Engineer: What stands out on this target is an arginine in the loop segment at its N-terminus. Where does it sit, and what are we working with? The target is the PadR N-terminal domain-containing transcription regulator from Bacteria, and the binder is an antibody Fv, with heavy-chain residues prefixed H: and light-chain residues L:.
Target sequence: MKRLRKPSPQAVSLFAALVLSPSEWRHGYDLSRETGLSSGTLYPLLARWKSAGFLDAEWRASAEAGRPPRQVYRLTAEGLAAARAATRARLPTTTFKEVTA
Starting binder, heavy then light chain: VH: EVQLVESGGGVVQPGRSLRLSCAASGFTFSSYDMHWVRQAPGKGLEWVAVIFYDGSFKYYADSVKGRFTISRDNSKSTLYLQMNNLRAEDTAVYYCARLPPSGDVLFVTDDEVRAYWGQGTLVTVSS VL: QSVLTQPPSVSAAPGQKVTISCSGSSSNIGEYSVSWYQQLPGTAPKLLIYDDDERPSGIPDRFSGSKSGTSATLGITGLQTGDEADYYCGTKGGNPLSIVFGGGTKLTVL

Co-folded model of the target and the binder:
């Protein structure tokens, strides 16, 4: 049986940014700016969460000529549930029950 | 039963290279981040490097950055550490380890949070 | 530096209780989970405590962990001579992928 662990502050920060607009596709560099996470912290998180089924990722062609294509990310249904559980797990003084997806 | 078995240690002169291997068994190796941790004689533990479960990301302690390369072959359940330009201060027992996962792994079983360490392989760098 | 500070040594008699502290900062112990490792002489480390206060199966309940602010504590009750070992705390070091260890504490059972 899987149980929810206390998420890292970096994980909570990224989930909070994604939960605000859960149906929107988000660029990694915008998520980096909004969360303050460096690329060395952000992209391993995105990769792990995609592998866990919490994110969808797609390539988008750049609208600006000469720029490379960029990945965009969006929460899956399971990812949204995990994001809400993780955000609640950081609340002060309150004991949370284990949340199953 | 989980086993981690390191090999490739030995005595080398400064400036030389060694390659360490760690054979893993008893768990799904490709599902776990893996670490190298070293311990100089009579000293404490020093983290050396980590590689992501699929090999996509690698991180190093500042003391070894640029000289050491961590790698893995998931088809052989084997972790590697290539050590170049070795120095006397690299003398240590080198442990292969599976450590409790980072907080970005949110949902876990009891087994997924266990740690396992090999018995280590001694690297001695001396003239 | 973000180094975790442990006392170099502690001692107590068989049957007694001892605590081992691990002092860090808001950027490590304050934000991330703490693990504790036991290293018996001549052996590899063994996990005693993970996620601040959880015991893996097979670790007796006389080992306990706790955390308050930027400090973590390993508690050992009912000391046995077989508990003589080095004890290390460990946590993440400012990012979720790196690790930092304390300097270690030698426990002597007199």
């Amino acid at each position: 049986m899987k149980r929810l662990r206390k998420p890292s502050p970096q994980a909570v920060s990224l989930f909070a940014a994604l939960v605000l607009s859960p149906s929107e596709w988000r660029h990694g560099y915008d998520l980096s700016r909004e969360t303050g996470l460096s690329s060395g912290t952000l992209y391993p998180l995105l990769a792990r969460w995609k592998s866990a089924g919490f994110l969808d990722a797609e390539w988008r062609a750049s609208a600006e000529a000469g720029r490379p294509p960029r990945q965009v990310y969006r929460l899956t249904a399971e990812g949204l549930a995990a994001a809400r559980a993780a955000t609640r797990a950081r609340l002060p003084t309150t004991t949370f029950k284990e949340v199953t997806a | 039963e989980v086993q981690l078995v390191e090999s490739g240690g030995g005595v080398v002169q400064p400036g030389r290279s060694l390659r360490l291997s760690c054979a893993a068994s008893g768990f799904t190796f490709s599902s776990y981040d893996m670490h190298w941790v070293r311990q100089a004689p009579g000293k404490g533990l020093e983290w050396v490097a980590v590689i992501f479960y699929d090999g996509s990301f690698k991180y190093y302690a500042d003391s070894v950055k640029g000289r050491f390369t961590i790698s893995r072959d998931n088809s052989k359940s084997t972790l590697y550490l290539q050590m170049n330009n070795l120095r006397a201060e690299d003398t240590a027992v080198y442990y292969c380890a599976r450590l409790p996962p980072s907080g970005d792994v949110l949902f876990v079983t009891d087994d997924e949070v266990r740690a396992y360490w090999g018995q280590g392989t001694l690297v001695t760098v001396s003239s | 530096q973000s180094v975790l500070t442990q006392p170099p040594s502690v001692s107590a008699a068989p049957g007694q209780k001892v605590t081992i502290s691990c002092s860090g900062s808001s950027s490590n112990i304050g934000e991330y989970s703490v693990s504790w490792y036991q290293q018996l002489p001549g052996t590899a480390p063994k996990l005693l405590i993970y996620d601040d206060d959880e015991r893996p199966s097979g670790i007796p309940d006389r080992f306990s962990g706790s955390k308050s602010g930027t400090s973590a504590t390993l508690g050992i009750t009912g000391l046995q001579t077989g508990d003589e070992a080095d004890y290390y705390c460990g946590t993440k070091g400012g990012n979720p992928l790196s690790i930092v260890f304390g300097g270690g504490t030698k426990l002597t059972v007199l």

Analyst: That arginine is R5, counting sequentially along each chain as shown. In the starting model, the third heavy-chain loop runs beside it and L:D51 forms a salt bridge with it. A second arginine, R48, lies on a helix near H:D33 and H:D104. The structures and the effects of mutations alike are computed from modelled interfaces, not measured in an experiment. Whether any of these designs really binds is unknown.

Engineer: Start with H:D33W, in the first heavy-chain loop. Where does that candidate land relative to the starting design?

Analyst: Far below it, by prediction, so the starting design stays the best so far. H:D33 forms a salt bridge with target R48. With tryptophan there, the model settles on no reliable arrangement, so no new contacts can be read. A likely reason is that the large, neutral ring cannot replace the acid's charge.

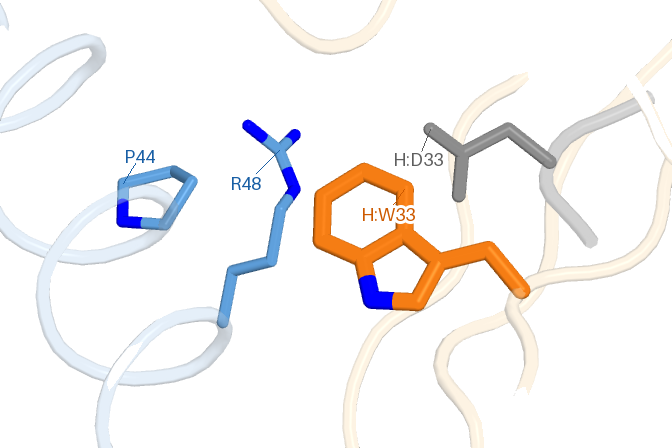
Close-up of H:D33W, with the old side chain in gray, the new one in orange and target residues P44 and R48 in blue. In every panel, a dashed line is a polar contact in that particular model; a bond that most other predictions lack is treated as absent in the text.

Engineer: Next, H:D104T in the third heavy-chain loop. Does this candidate bind more tightly or more loosely than the best design so far?

Analyst: Much more loosely, the predictions say, and it is not carried forward. H:D104 packs against target L45 and R48, pairs its charge with R48, and uses its backbone to hydrogen-bond W49. The threonine model gives no dependable pose. Threonine is polar but uncharged, so the lost pairing with R48 probably matters.

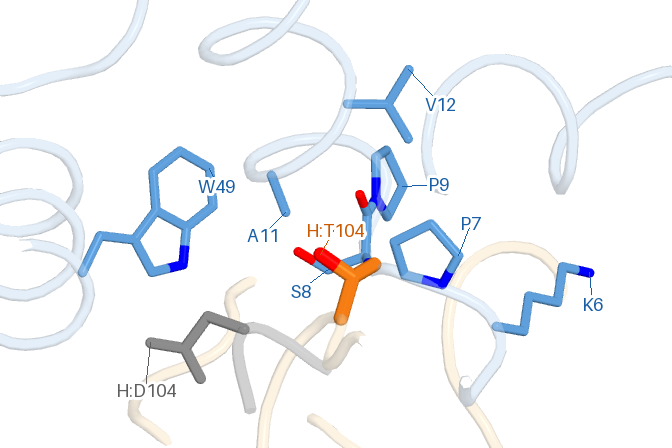
Close-up of H:D104T laid onto the earlier design's pose, with target residues K6, P7, S8, P9, A11, V12 and W49.

Engineer: Now three mutations together: H:F52Y, H:P101E and H:L106F. How do they affect recognition of the target?

Analyst: Recognition is predicted to suffer badly, and the best design so far is unchanged. H:F52 packs on target P44 and R48. H:P101 gives R5 a backbone hydrogen bond, and H:L106 has a backbone pairing with R5 while its side chain rests on P7 and F15. The new complex has no trustworthy pose. The larger ring at 106 may fit poorly, but the three changes cannot be separated.

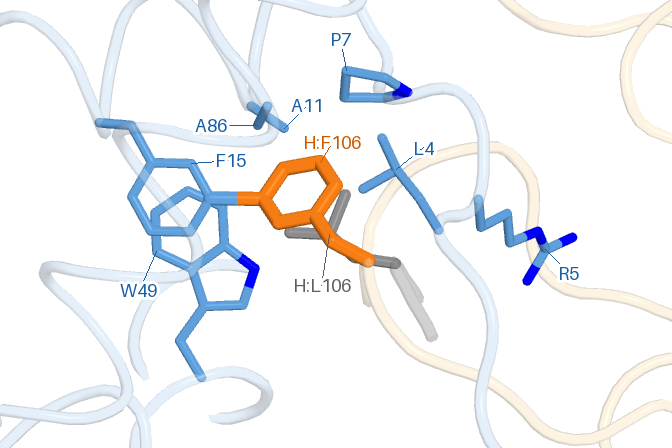
Close-up of H:L106F, with target residues L4, R5, P7, A11, F15, W49 and A86.

Engineer: What is the expected binding outcome of H:F57T and H:Y59W, from the second heavy-chain loop, combined with L:D51G?

Analyst: Probably much diminished binding, so this candidate is set aside too. H:F57 lies against target Y43, P44 and A47, the H:Y59 side chain hydrogen-bonds the backbone of G40, and L:D51 pairs with R5. The variant's placement is too uncertain to show what replaces them. Lost aromatic surface at 57 and lost charge at L:51 are both plausible causes, and nothing here tells them apart.

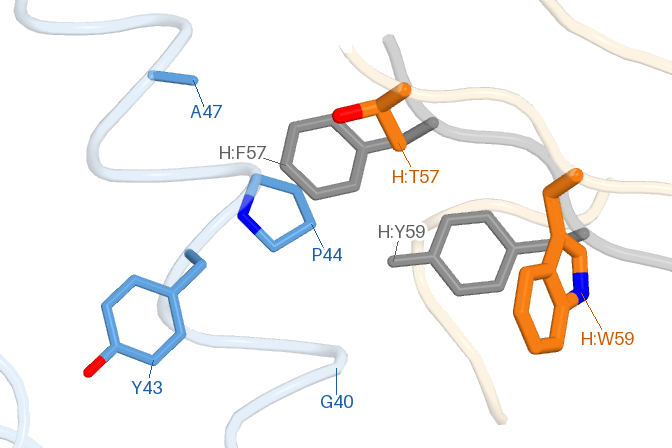
Close-up of H:F57T and H:Y59W, with target residues G40, Y43, P44 and A47.

Engineer: Take L:E31D, in the first light-chain loop. It keeps the charge and shortens the side chain. Where does it land?

Analyst: Above the starting design, in the predictions, and it becomes the best design so far. L:E31 packs on target P9. L:D31 keeps that contact and adds a salt bridge with R90, plus a hydrogen bond from its own backbone to the same residue. The shorter acid seems better placed to reach this arginine's charge.

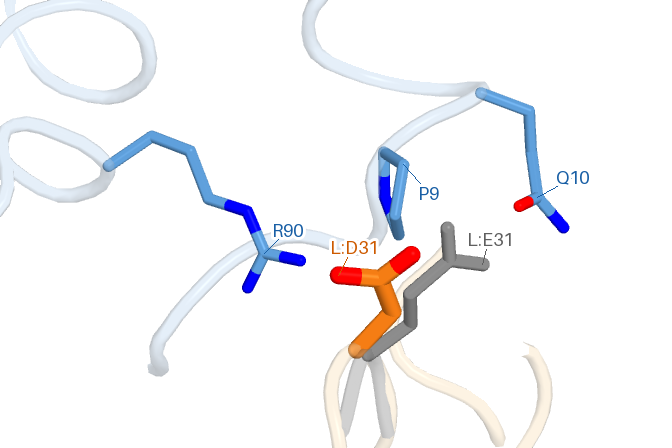
Close-up of L:E31D, with target residues P9, Q10 and R90.

Engineer: On that new background, consider H:F52D, H:S102D and H:L106G together. Tighter or looser?

Analyst: Far looser, as modelled, and L:E31D remains the best design so far. Before the change, H:F52 covers target P44 and R48, the H:S102 backbone hydrogen-bonds R5, and H:L106 packs on P7 and F15 besides its backbone link to R5. No confident arrangement emerges afterwards. Two greasy side chains are gone, one swapped for a charge and one for nothing, which probably hurts, though the share of each is unknown.

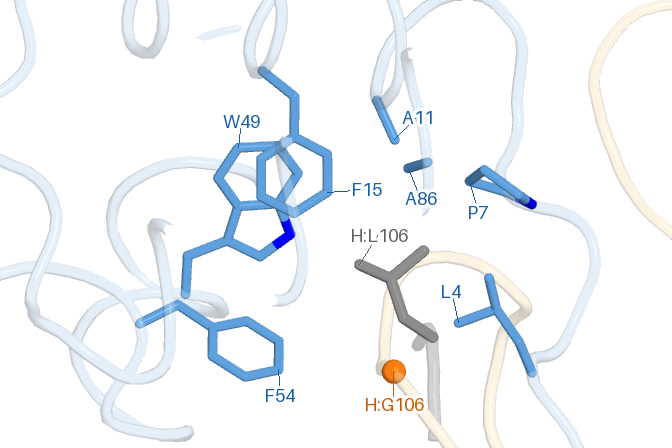
Close-up of H:L106G, with target residues L4, P7, A11, F15, W49, F54 and A86.

Engineer: How does H:G103P, in the third heavy-chain loop, change recognition?

Analyst: Recognition is predicted to improve, and the mutation is carried forward alongside L:E31D. The contacts do not explain it well: both glycine and proline only graze target R5, K6, P7 and S8. Elsewhere, L:E54 now packs on R3 while L:Y32 loses its packing on Q10. Perhaps replacing the very flexible glycine steadies the loop, but that is a guess.

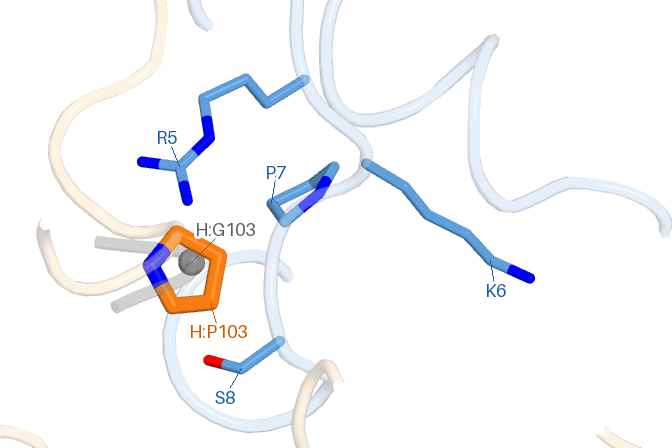
Close-up of H:G103P, with target residues R5, K6, P7 and S8.

Engineer: What is expected of H:D33E, H:F52I and H:T109I in one candidate?

Analyst: Probably much weaker binding, so the best design so far stands. H:E33 keeps the salt bridge with target R48. H:F52, which packs on A47 and R48, gives way to an isoleucine that makes only slight contact there and with S51. H:I109 trades packing on K2 for packing on R3 and R5 and a backbone pairing with R3. The backbones of H:S102 and H:V105 both lose their hydrogen bonds to R5. The missing aromatic ring at 52 may contribute, but the trial does not isolate it.

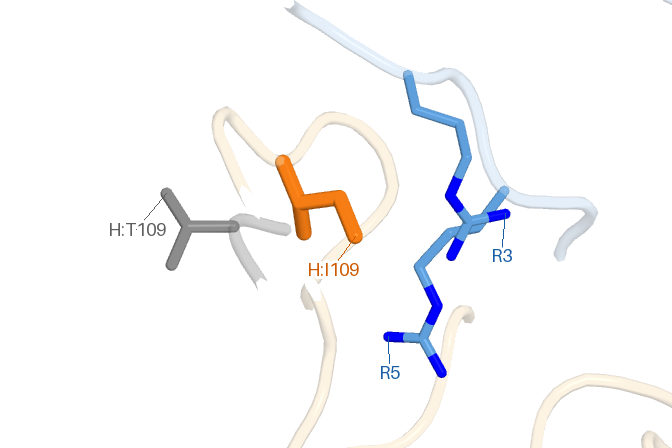
Close-up of H:T109I, with the old binder laid onto the new pose and target residues R3 and R5.

Engineer: And H:D33E with H:D104L and L:E54Q? Where does that land?

Analyst: Well below the best design so far, by prediction, and it is dropped. In the current best, H:D33 pairs with target R48, H:D104 packs on L45 and hydrogen-bonds W49 through its backbone, and L:E54 packs on R3. The variant has no dependable pose. Two acids become neutral near a basic surface, which is a reasonable suspect, but the blame stays shared.

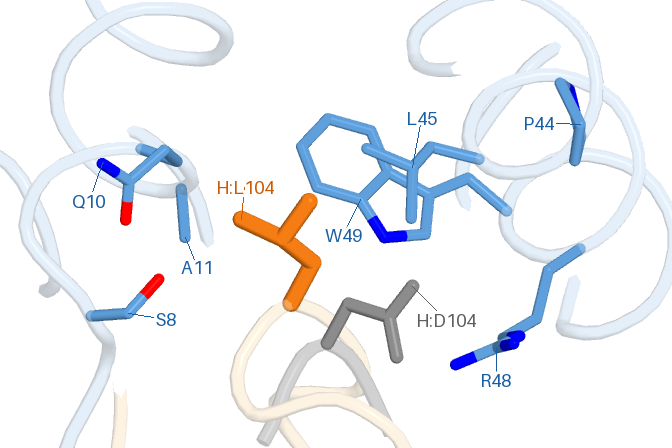
Close-up of H:D104L, with target residues S8, Q10, A11, P44, L45, R48 and W49.

Engineer: Consider L:I99R alone, in the third light-chain loop. Does it bind more tightly or more loosely?

Analyst: Neither; it is predicted to bind about as well, so the best design so far is kept. Neither isoleucine nor arginine has a lasting contact with the target, which fits the flat result. Small shifts occur elsewhere: H:F107 gains packing on A82 and L:Y32 on Q10, while L:D31 loses a hydrogen bond to Q10 and both L:Y50 and L:E54 lose packing on R3.

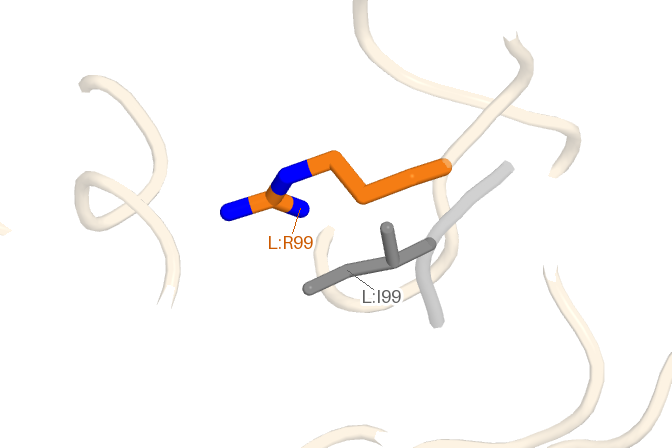
Close-up of L:I99R, where no target residue is close enough to be drawn.

Engineer: Now H:P103S, L:K92R and L:P96G together. What happens to recognition?

Analyst: Recognition looks essentially the same in the predictions, and the mutations are not adopted. H:S103 packs on target R5 and hydrogen-bonds the backbone of K6, more than the proline manages. Against that, L:G96 loses the packing on T41, H:F52 loses A47 and H:V108 loses R3. L:92 has no steady contact either way. Gains and losses may simply offset each other.

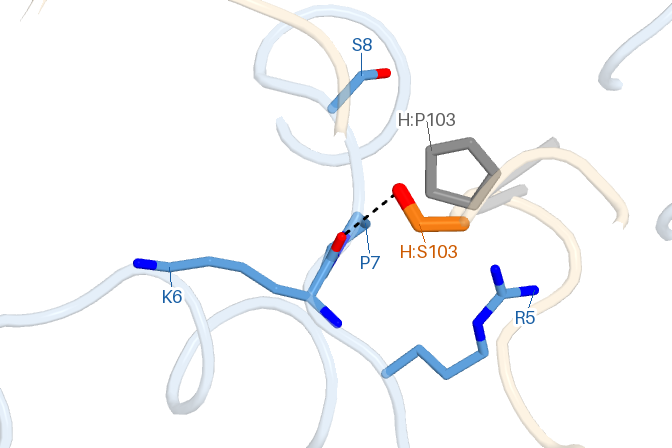
Close-up of H:P103S, with target residues R5, K6, P7 and S8.

Engineer: What is the expected outcome of L:S33D, L:G93E and L:I99R combined?

Analyst: Probably improved binding, and all three mutations join the best design so far. L:S33 only brushes target R5, whereas L:D33 forms a salt bridge with it. L:E93 and L:R99 have no steady contact with the target. The new acid beside R5 is the likeliest contributor, since L:I99R alone changes little, but L:S33D and L:G93E are not tested separately. One blemish is that L:K92 now sits near R5 with the same charge.

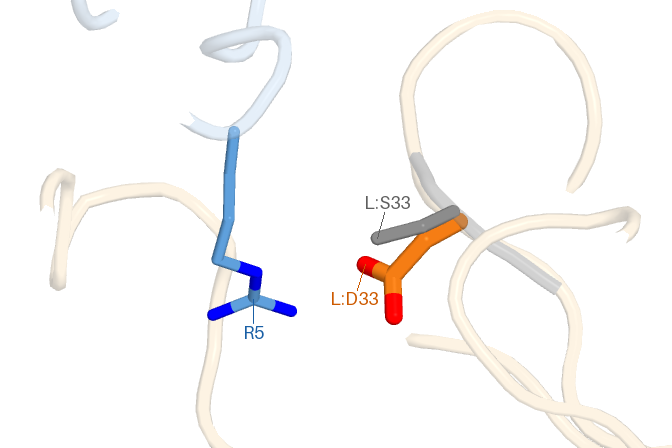
Close-up of L:S33D, with target residue R5.

Engineer: On this background, where does H:D104F land?

Analyst: Far below, as computed, so the background is unchanged. This one is instructive, because the phenylalanine touches more of the target: it packs on P44, L45 and R48, where the aspartate packs on L45 alone, and the backbone hydrogen bond to W49 survives. Around it, H:F52 loses A47, H:Y59 loses its packing on G40, and H:L106 shifts from A86 to W49. Extra greasy contact apparently does not make up for a missing negative charge near R48.

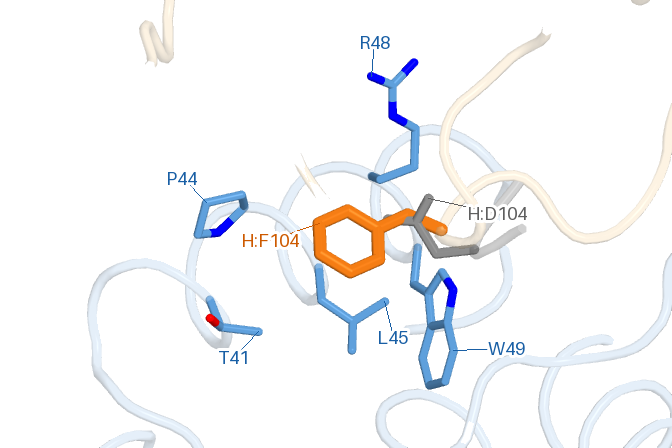
Close-up of H:D104F, with target residues T41, P44, L45, R48 and W49.

Engineer: Try H:F57L, H:L106A and L:E54D. Tighter or looser?

Analyst: Much looser, the predictions indicate, and none is kept. H:F57 gives up target Y43, P44 and A47, and its leucine replacement holds nothing steadily. H:A106 loses the backbone pairing with R5 and the packing on F15 and A86, keeping only a faint touch on F54. L:D54 no longer reaches R3. The smaller side chains probably leave greasy surface uncovered, although the three effects are entangled.

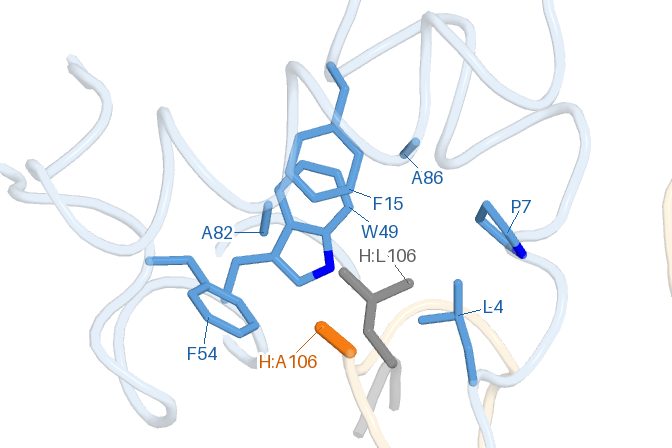
Close-up of H:L106A, with target residues L4, P7, F15, W49, F54, A82 and A86.

Engineer: H:D33W comes up again, now on the improved background. How is recognition affected?

Analyst: It is again predicted to suffer severely, and the best design so far holds. The aspartate's salt bridge with target R48 is still there to lose, and the tryptophan model again lacks a reliable pose. The improvements elsewhere do not rescue this position, consistent with a need for charge.

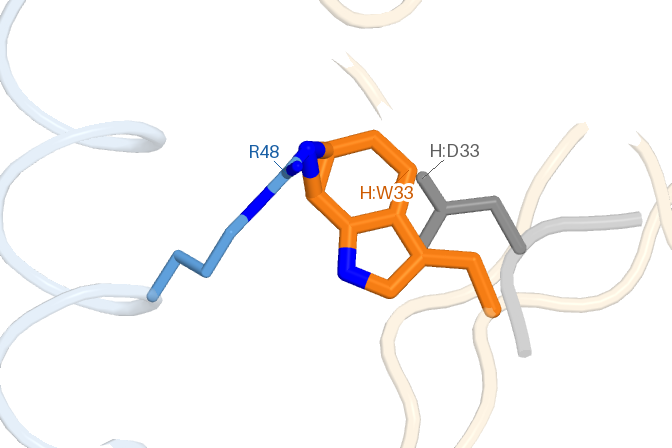
Close-up of H:D33W on the improved background, with target residue R48.

Engineer: And H:F52L by itself?

Analyst: Probably much diminished binding, so it is not carried forward. H:F52 packs on target P44, A47 and R48; the leucine only skims P44 and R48. H:Y53 picks up packing on R48, but H:L106 loses A86 and L:D31 loses its hydrogen bond to Q10. Since this mutation stands alone, it shows that a greasy side chain is not enough here; the aromatic ring itself seems to matter.

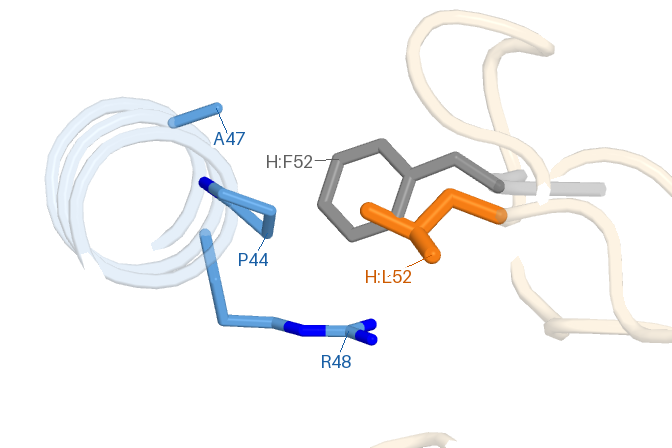
Close-up of H:F52L, with target residues P44, A47 and R48.

Engineer: Which design is the overall best, then?

Analyst: The one carrying H:G103P, L:E31D, L:S33D, L:G93E and L:I99R. It is predicted to be far better than the starting design, with a confidently modelled interface.
Final binder, heavy then light chain: VH: EVQLVESGGGVVQPGRSLRLSCAASGFTFSSYDMHWVRQAPGKGLEWVAVIFYDGSFKYYADSVKGRFTISRDNSKSTLYLQMNNLRAEDTAVYYCARLPPSPDVLFVTDDEVRAYWGQGTLVTVSS VL: QSVLTQPPSVSAAPGQKVTISCSGSSSNIGDYDVSWYQQLPGTAPKLLIYDDDERPSGIPDRFSGSKSGTSATLGITGLQTGDEADYYCGTKEGNPLSRVFGGGTKLTVL

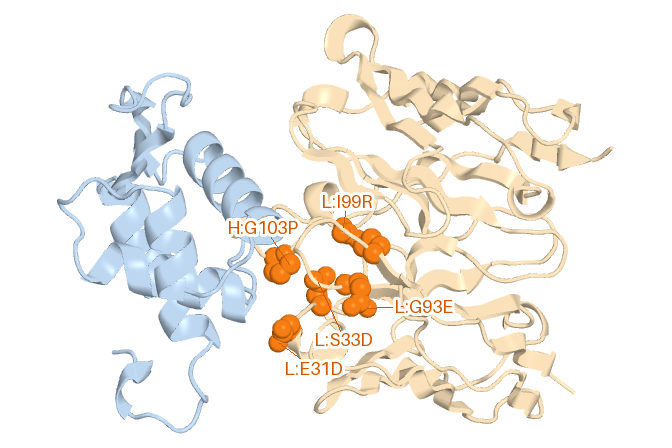
The whole final complex, with the target in pale blue, the binder in pale orange and side chains that differ from the start as orange spheres.

Engineer: So what does this target want from a binder?

Analyst: The predictions favor acids facing its arginines. At H:33, aspartate pairs with R48, and tryptophan fails on both backgrounds; glutamate keeps the pairing but appears only in losing combinations. At H:104, threonine and phenylalanine each fail alone, and leucine fails in company, so aspartate is worth keeping. On the light chain, L:D51 and L:D33 both pair with R5 in the final model. L:D31 helps too, though there it contacts P9 and Q10 rather than R90.

The helix around P44 and A47 favors aromatic rings. H:F52 has the clearest support, because leucine fails alone. H:F57 and H:L106 also look important as large greasy residues, but their replacements were tested only in groups. The backbone of the third heavy-chain loop should stay in place along R3 and R5.

There is more freedom at H:103, where proline helps and serine, in a group, costs little, and at L:99, which has no steady contact. What to avoid is neutralizing the acids near R48, trimming the aromatic surface at H:52, or judging a mutation by how much it touches: H:D104F touches more and is still predicted to be far worse.